Antibody Fv substitutions against a CopY family transcriptional regulator

The Fv covered a mostly helical face of a CopY family transcriptional regulator from Acidobacteriota, along with the adjoining strands and loops. This surface combined exposed hydrophobic side chains and threonines with several arginines and lysines.

Target sequence: MARAPAARELPPPLELMCLKALWTLGEGNVNDIRNVTNRNKPLAYTTVMTLLDRLARKGVASRRKVGRAFVYTPRISEDSIRKLALQQFVTSYFDGSAEQLIDFLRQAPSPNSPANGRETQSRLDSGLDTALL

Starting Fv: VH: QVQLQQSGPRLVRPSQTLSLTCAISGDSISRDQAASSWIRQSPSRGLEWLGRTYSDNPEENDYAVSVKSRITVNPDTSRNQFTLQLNSVTPEDTALYYCARLVYYSDPSGEPEYYWGQGTLVTVSS VL: QSALTQPASVSGSPGQSITISCTGTSSDFGDYDDVSWYQQHPDKAPKVLLYEVSYRPSGVSSRFSGSKSGNTASLTISGLQAEDQADYHCSSDLGNGDTVFGGGTKLTVL

In silico complex, binder last:
Amino acid sequence: MARAPAARELPPPLELMCLKALWTLGEGNVNDIRNVTNRNKPLAYTTVMTLLDRLARKGVASRRKVGRAFVYTPRISEDSIRKLALQQFVTSYFDGSAEQLIDFLRQAPSPNSPANGRETQSRLDSGLDTALL
Amino acid sequence: QVQLQQSGPRLVRPSQTLSLTCAISGDSISRDQAASSWIRQSPSRGLEWLGRTYSDNPEENDYAVSVKSRITVNPDTSRNQFTLQLNSVTPEDTALYYCARLVYYSDPSGEPEYYWGQGTLVTVSS
Amino acid sequence: QSALTQPASVSGSPGQSITISCTGTSSDFGDYDDVSWYQQHPDKAPKVLLYEVSYRPSGVSSRFSGSKSGNTASLTISGLQAEDQADYHCSSDLGNGDTVFGGGTKLTVL
Repeated sequence: MARAPAARELPPPLELMCLKALWTLGEGNVNDIRNVTNRNKPLAYTTVMTLLDRLARKGVASRRKVGRAFVYTPRISEDSIRKLALQQFVTSYFDGSAEQLIDFLRQAPSPNSPANGRETQSRLDSGLDTALL
Repeated sequence: QVQLQQSGPRLVRPSQTLSLTCAISGDSISRDQAASSWIRQSPSRGLEWLGRTYSDNPEENDYAVSVKSRITVNPDTSRNQFTLQLNSVTPEDTALYYCARLVYYSDPSGEPEYYWGQGTLVTVSS
Repeated sequence: QSALTQPASVSGSPGQSITISCTGTSSDFGDYDDVSWYQQHPDKAPKVLLYEVSYRPSGVSSRFSGSKSGNTASLTISGLQAEDQADYHCSSDLGNGDTVFGGGTKLTVL
């Protein structure tokens, strides 16, 4: 089996945006990814190039040369990233106890509260699924 | 071994065009993902990035706002070099000019590499 | 004025640790962890010490380390040596295609 990627380091938000674009496209060069990410946040060519290079160095994407450009392919699934993020979150904020996280989620307000301060409907906080781990 | 060798005039008169060349040895300007930049340094402004061209996106250069109306950076694949042209210079363009290049390798276990030219001191005066 | 603020000078004695700060005002600086540090000795081109906040190229001493919290990046030099006396520059790509530099910091080794 090939050496495991450096998936222990989670992609920061902008790198994750690029990785999500890779999941959507299946593969792409810098401009292909930039065209998808620019729907949400305008990023210059050099920025997306750097973010994709970081993803490749972390092992969560691979690349191959096609002509003058690299074509990037995701090497890790969204579920794998979710599991890694959850593991690190539980370790960092709940002392490694998934039970503490579950208890917190049962008491916490809905994470999707309206951003503008106007609420269309109350959310049921206790309705969150305990299957996060 | 990759090296960047700069050439160009050391004295330019005001209102003229400053032209500098950065020749690349040990690598091709057309290789893989690479960014080639011009940066200048003066006592009053320190290091100042001017512009950048991309080997895999040659239609879309980036230029600093301060010089955007006057600058062109051009790759020249036949001579394996890239150039700076800065139009309508003034004494405030007097600086030590550097070319620089950032290269990403296909194998991601290889780190990106940073190269700098030796610097060219350009004086703009009558 | 530089888009990134560095102290004009810092000093330290051999063997001490020193830290040089680099503070940005753009929200993109706070979000886009692409900070590089360069060492520049007199009459020499800058040499990259760190890129992407904390990554160290091969051949750069492990005495150089970097971090970033919010809008402030830091270069730390441990075990200060006489040859560390130089100018130090931070830079960042801001996500819009611009590269910006700090004003530079002169490190004096006492």

All structures and binding outcomes here were predicted by a model, and none was measured at the bench. Numbering runs sequentially along each chain, without an antibody numbering scheme. Binder residues are marked heavy-chain or light-chain, and unmarked residues belong to the target. Each candidate was built on the current lead and compared with it, beginning with the starting Fv.

1. Light-chain E52G removed a CDR-L2 glutamate that formed salt bridges with R54 and R57 while lying close to the like-charged D53. The candidate ranked far lower. It could not be placed reliably on the target, probably because the arginine pair had lost an important partner.

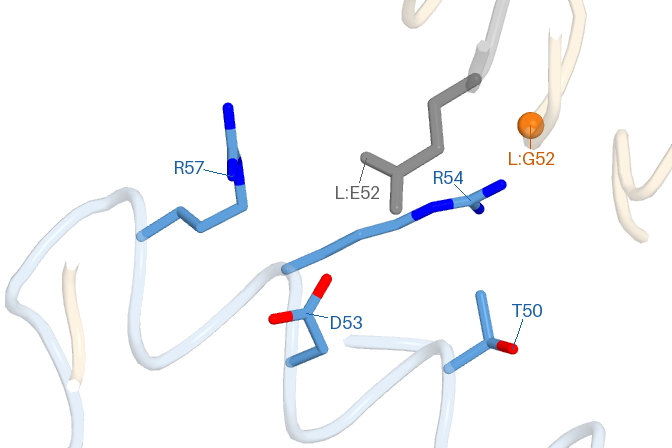
Light-chain E52G near target D53, R54 and R57, with the old side chain in gray, the new residue in orange and the target in blue. These views use one predicted model apiece and draw its polar contacts as dashes; the text follows the consensus of the predictions, so the two can differ.

2. Heavy-chain S55W + light-chain G95H enlarged a serine that grazed R68 and a CDR-L3 glycine whose backbone hydrogen-bonded to A44 and T47. This pair ranked far lower, with no dependable binding pose. Either ring may have crowded the interface, but their effects could not be separated.

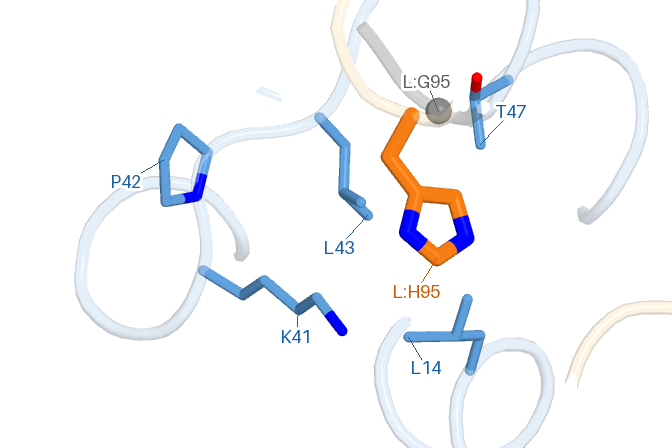
Light-chain G95H with target L14, K41, L43 and T47.

3. Heavy-chain A35D + light-chain Y32D replaced an alanine at the edge of M49 and a CDR-L1 tyrosine resting against L14, T47 and L51. The result ranked far below the current lead, and its placement was uncertain. Carboxylates are costly to strip of water, so they probably suited these uncharged surroundings poorly.

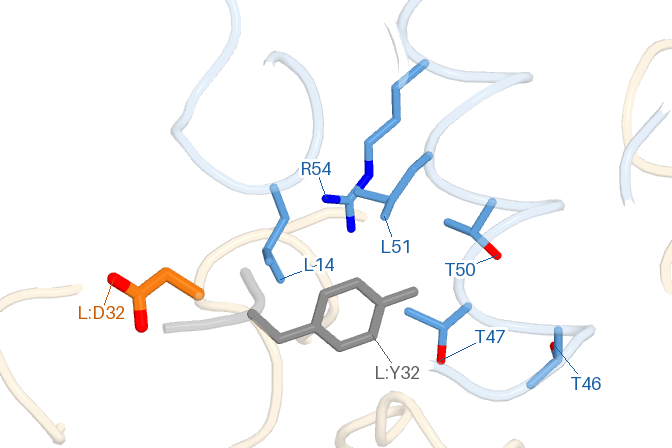
Light-chain Y32D laid onto the earlier pose, near target L14, T47 and L51.

4. Heavy-chain P108E exchanged the CDR-H3 proline that lay against A56 and R57. It ranked lower, and no convincing complex emerged. Although glutamate could in principle pair with R57, the compact ring and restrained backbone of proline may have mattered more.

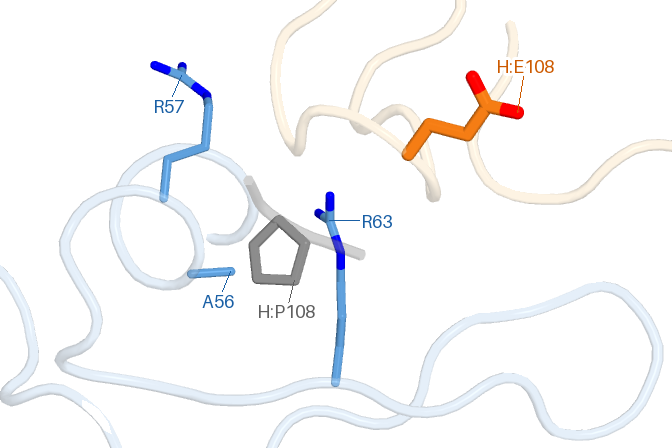
Heavy-chain P108E laid onto the earlier pose, beside target A56, R57 and R63.

5. Heavy-chain Q33E + light-chain D34W altered a CDR-H1 glutamine that touched M49 and F70 and hydrogen-bonded to Y72, and an aspartate salt-bridged to R54. The candidate ranked lower. Its contacts could not be modelled reliably, but burying a new charge or losing the salt bridge could each account for the drop.

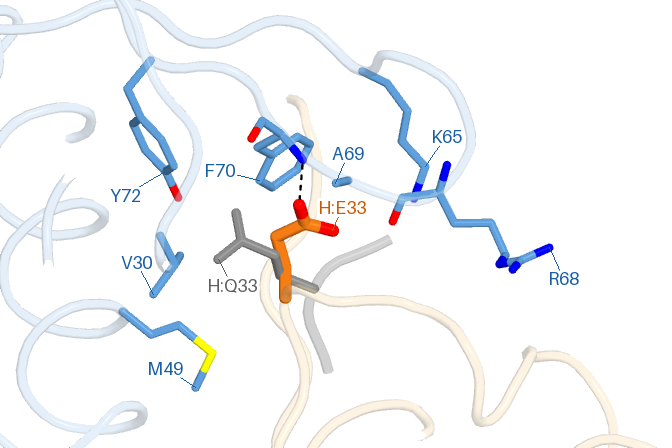
Heavy-chain Q33E among target M49, F70 and Y72.

6. Heavy-chain D107V+P108Y changed neighbours in CDR-H3, the aspartate just reaching R63 and the proline contacting A56 and R57. Together they ranked lower and left the pose unresolved. A change in loop shape was a plausible cause.

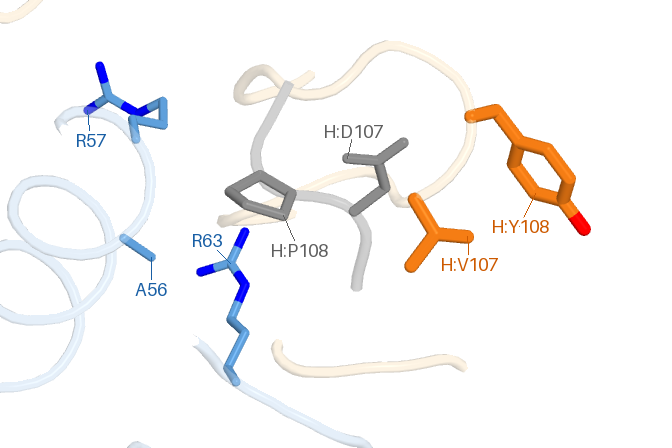
Heavy-chain D107V+P108Y laid onto the earlier pose, with target A56, R57 and R63.

7. Heavy-chain S106F + light-chain E52Q replaced a serine that touched F70 and bonded to R63 through its backbone, and the glutamate bridging R54 and R57. The ranking was essentially unchanged, and neither was kept. The phenylalanine lay against R64, K65 and F70, while the glutamine hydrogen-bonded to R54. Added packing may have offset the lost salt bridges.

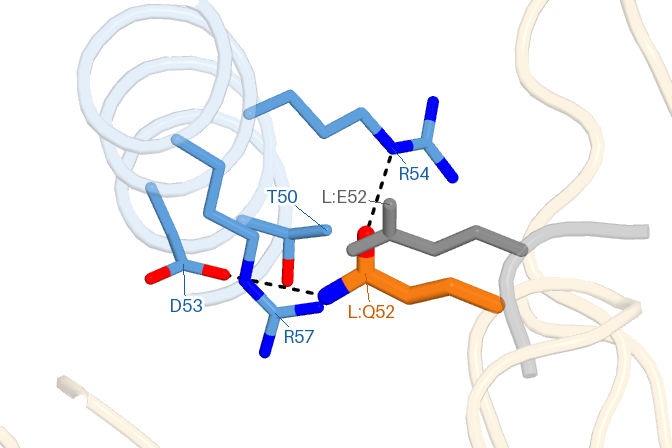
Light-chain E52Q with target D53, R54 and R57.

8. Light-chain D33R+G95R changed two residues that made backbone hydrogen bonds, the aspartate to R54 and the glycine to A44 and T47. This candidate ranked far lower, without a trustworthy pose. Two long, positive side chains may have been repelled by an already basic surface.

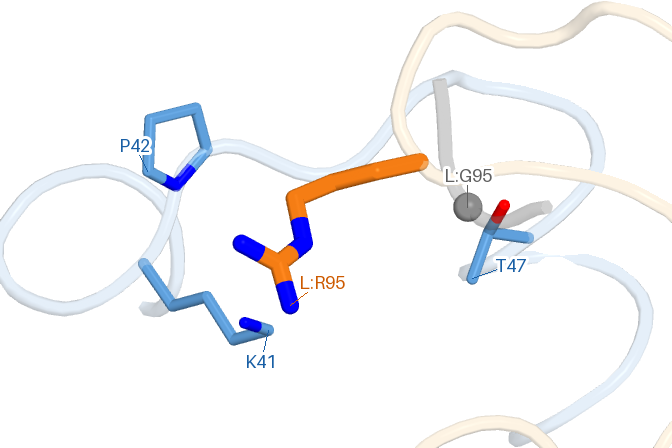
Light-chain G95R laid onto the earlier pose, near target K41, P42 and T47.

9. Heavy-chain Y105N + light-chain Y55R replaced two tyrosines, the first bonded to R63 through its backbone and the second only brushing R57. The pair ranked higher and became the current lead. The asparagine kept the backbone bond, which evidently needed no ring, and the arginine lay against R57 despite their like charges. Arginines can stack their flat guanidinium groups, which may have helped, though neither substitution was tested alone.

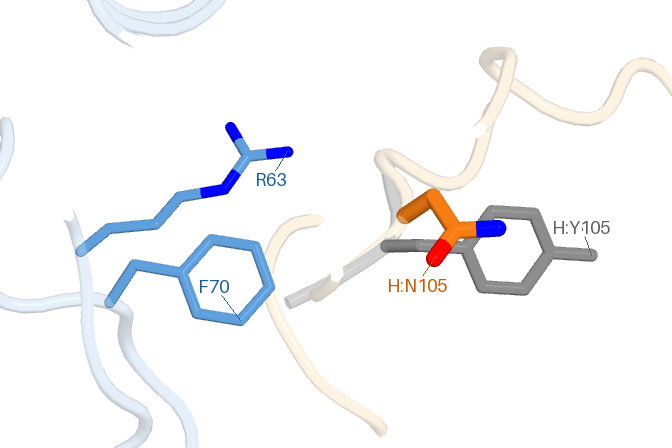
Heavy-chain Y105N beside target R63 and F70.

10. Heavy-chain S30G+P108A trimmed a serine in marginal contact with R68 and the proline, which now rested on A56. The candidate ranked far lower. Neither new residue held a steady contact, and heavy-chain D32, Y54 and D56 lost their packing against K65, M49 and A69, respectively. Both substitutions allow more backbone freedom, which may have loosened the heavy chain's fit.

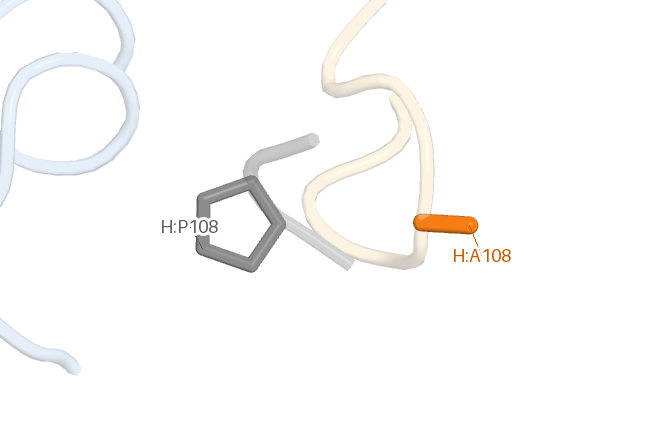
Heavy-chain P108A, with the old binder laid onto the new pose and no target residue close enough to draw.

11. Heavy-chain Y104F + light-chain G95L changed a tyrosine that touched M49 and D53 and hydrogen-bonded to T50, and the glycine bonded to A44 and T47. This combination ranked higher, and both were carried forward. The phenylalanine gave up the T50 bond but kept its packing. The leucine preserved the backbone bonds and reached L14 and L43. Covering that hydrophobic patch was the likelier source of the gain, though it was not isolated; the more polar histidine and arginine tried earlier would suit the patch less well.

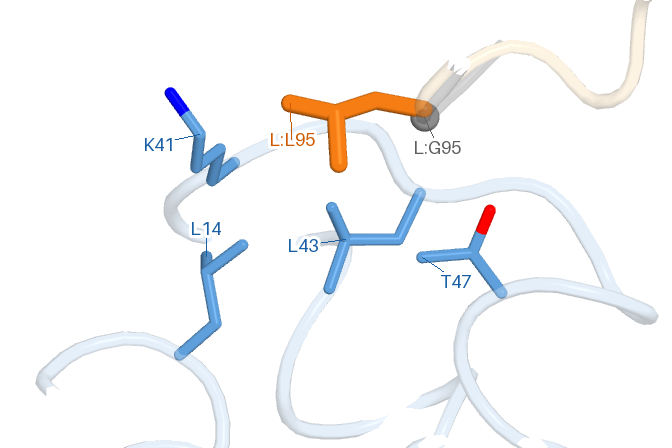
Light-chain G95L with target L14, K41, L43 and T47.

12. Heavy-chain Q33W + light-chain D34Y put aromatic rings in place of the glutamine contacting M49, F70 and Y72 and the aspartate paired with R54. They ranked lower. The tryptophan touched M49, R63 and F70 without bonding to Y72, and the tyrosine met T50 in place of the salt bridge. Packing against K65, Y45 and R54 was lost elsewhere, suggesting that the extra bulk disturbed the fit.

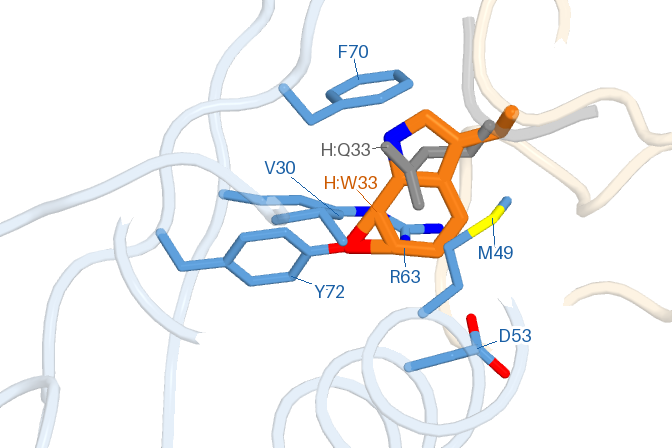
Heavy-chain Q33W among target M49, R63, F70 and Y72.

13. Heavy-chain D32W replaced a CDR-H1 aspartate lying against K65, R68 and F70. It ranked about level with the current lead and was not adopted. The tryptophan kept those neighbours and added A69, and packing against R68 and T50 appeared elsewhere, but light-chain D34 lost its salt bridge to R54. The gains and the loss may have cancelled.

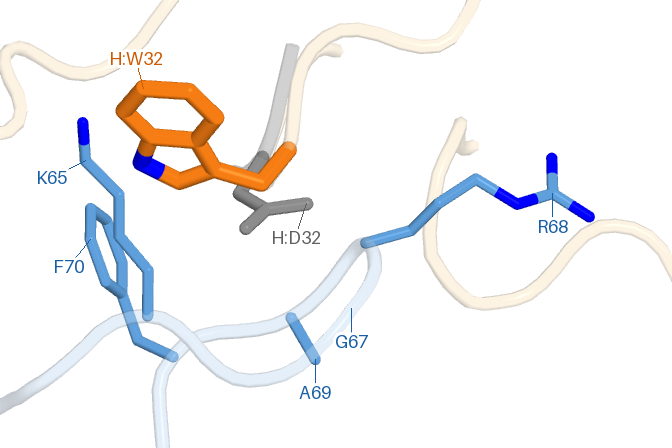
Heavy-chain D32W with target K65, R68, A69 and F70.

14. Heavy-chain D32W + light-chain E52R combined the same substitution beside K65, R68 and F70 with a charge reversal of the glutamate bridging R54 and R57. This candidate ranked far lower. The tryptophan retained the aspartate's neighbours, while the new arginine sat close to both target arginines and light-chain R55 lost contact with R57. Since the tryptophan alone had made little difference, repulsion from the reversed charge was the probable cause.

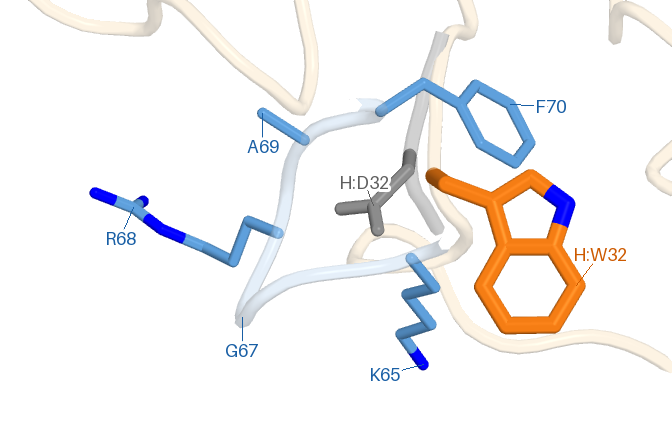
Heavy-chain D32W in the paired candidate, near target K65, R68, A69 and F70.

15. Heavy-chain Q33Y changed only the glutamine that touched M49 and F70 and hydrogen-bonded to Y72. It ranked lower. Yet the tyrosine kept those interactions, added packing against R63 and Y72, and bonded to the backbone of M49. The contacts did not explain the decline.

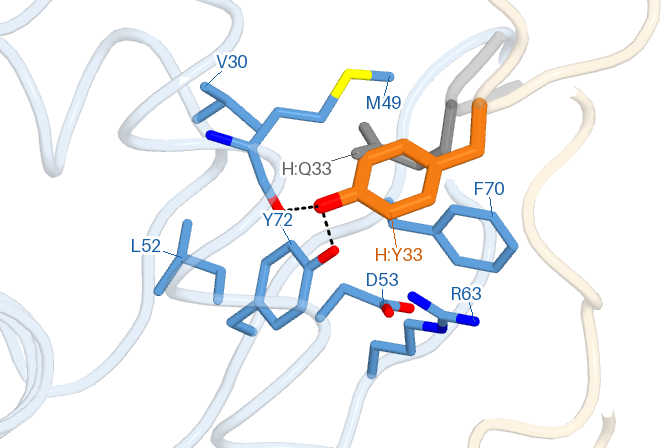
Heavy-chain Q33Y with target M49, R63, F70 and Y72.

16. Heavy-chain D32G removed the side chain lying against K65, R68 and F70. The candidate ranked higher and took over as the current lead. The glycine only skimmed those residues, so added contact was not the reason. The aspartate's original salt bridge to K65 was already absent, and glycine may have let CDR-H1 adopt a less strained shape.

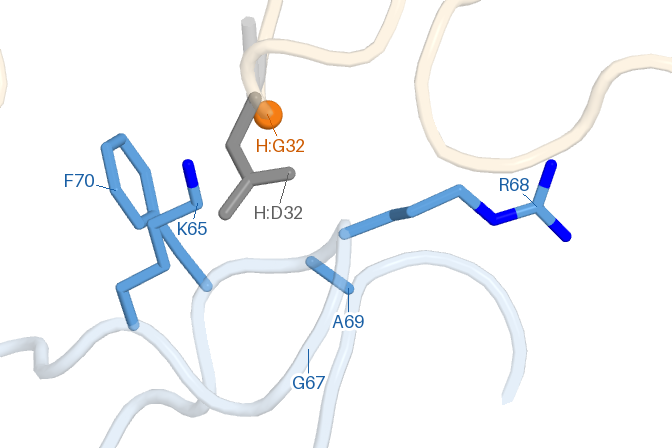
Heavy-chain D32G beside target K65, R68 and F70.

17. Heavy-chain Q33Y was tried next to the new glycine, where the glutamine still contacted M49, F70 and Y72. Here it ranked far lower. The tyrosine touched all of these and bonded to Y72, but light-chain Y32 lost its contacts with T50 and its backbone bond to R54. The larger ring may have shifted how the Fv sat on the helix.

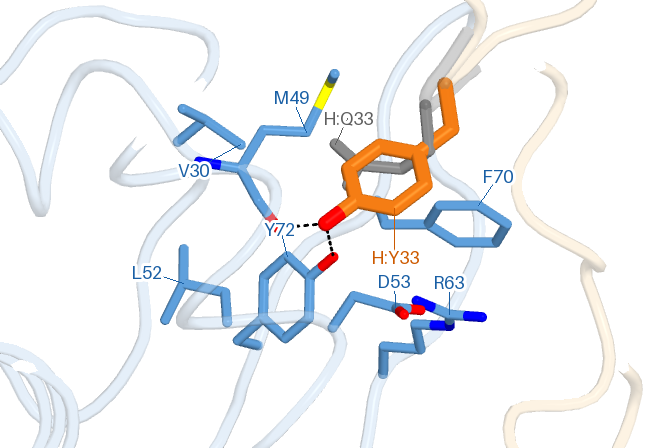
Heavy-chain Q33Y near target V30, M49, F70 and Y72.

The best design overall was candidate 16, carrying heavy-chain D32G+Y104F+Y105N and light-chain Y55R+G95L. It ranked far higher than the starting Fv, and its interface was predicted with moderate confidence.

Final Fv: VH: QVQLQQSGPRLVRPSQTLSLTCAISGDSISRGQAASSWIRQSPSRGLEWLGRTYSDNPEENDYAVSVKSRITVNPDTSRNQFTLQLNSVTPEDTALYYCARLVFNSDPSGEPEYYWGQGTLVTVSS VL: QSALTQPASVSGSPGQSITISCTGTSSDFGDYDDVSWYQQHPDKAPKVLLYEVSRRPSGVSSRFSGSKSGNTASLTISGLQAEDQADYHCSSDLLNGDTVFGGGTKLTVL

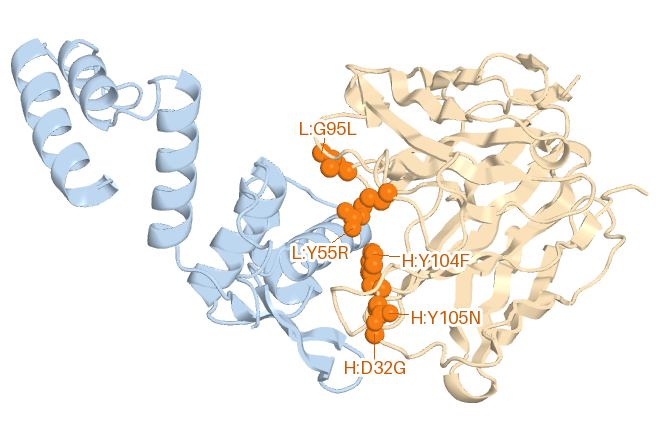
The final complex, with the target in pale blue, the binder in pale orange and side chains that differ from the start as orange spheres.

On the light chain, the predictions favored acidic residues facing the target's arginines, with light-chain E52 pairing with R54 and R57 and light-chain D34 with R54. The best design also had the aromatic light-chain Y32 over T47, T50 and L51, the aliphatic light-chain L95 against L14 and L43, and light-chain R55 alongside R57. Most of this evidence came from paired substitutions.

On the heavy chain, the predictions favored glycine at position 32, glutamine at 33 to reach Y72, and proline at 108 against A56. Heavy-chain F104 supplied a ring over M49, while heavy-chain N105 and S106 held R63 through their backbones. Heavy-chain Y54, D56 and N57 surrounded Y45 and heavy-chain E60 paired with R34, but these were never varied.

The predictions disfavored glycine or a positive charge at light-chain position 52, large rings at heavy-chain position 33, and replacement of heavy-chain P108. Less certainly, they argued against aspartate at light-chain position 32 and histidine or arginine at light-chain position 95. Extra contacts alone did not ensure better predicted binding.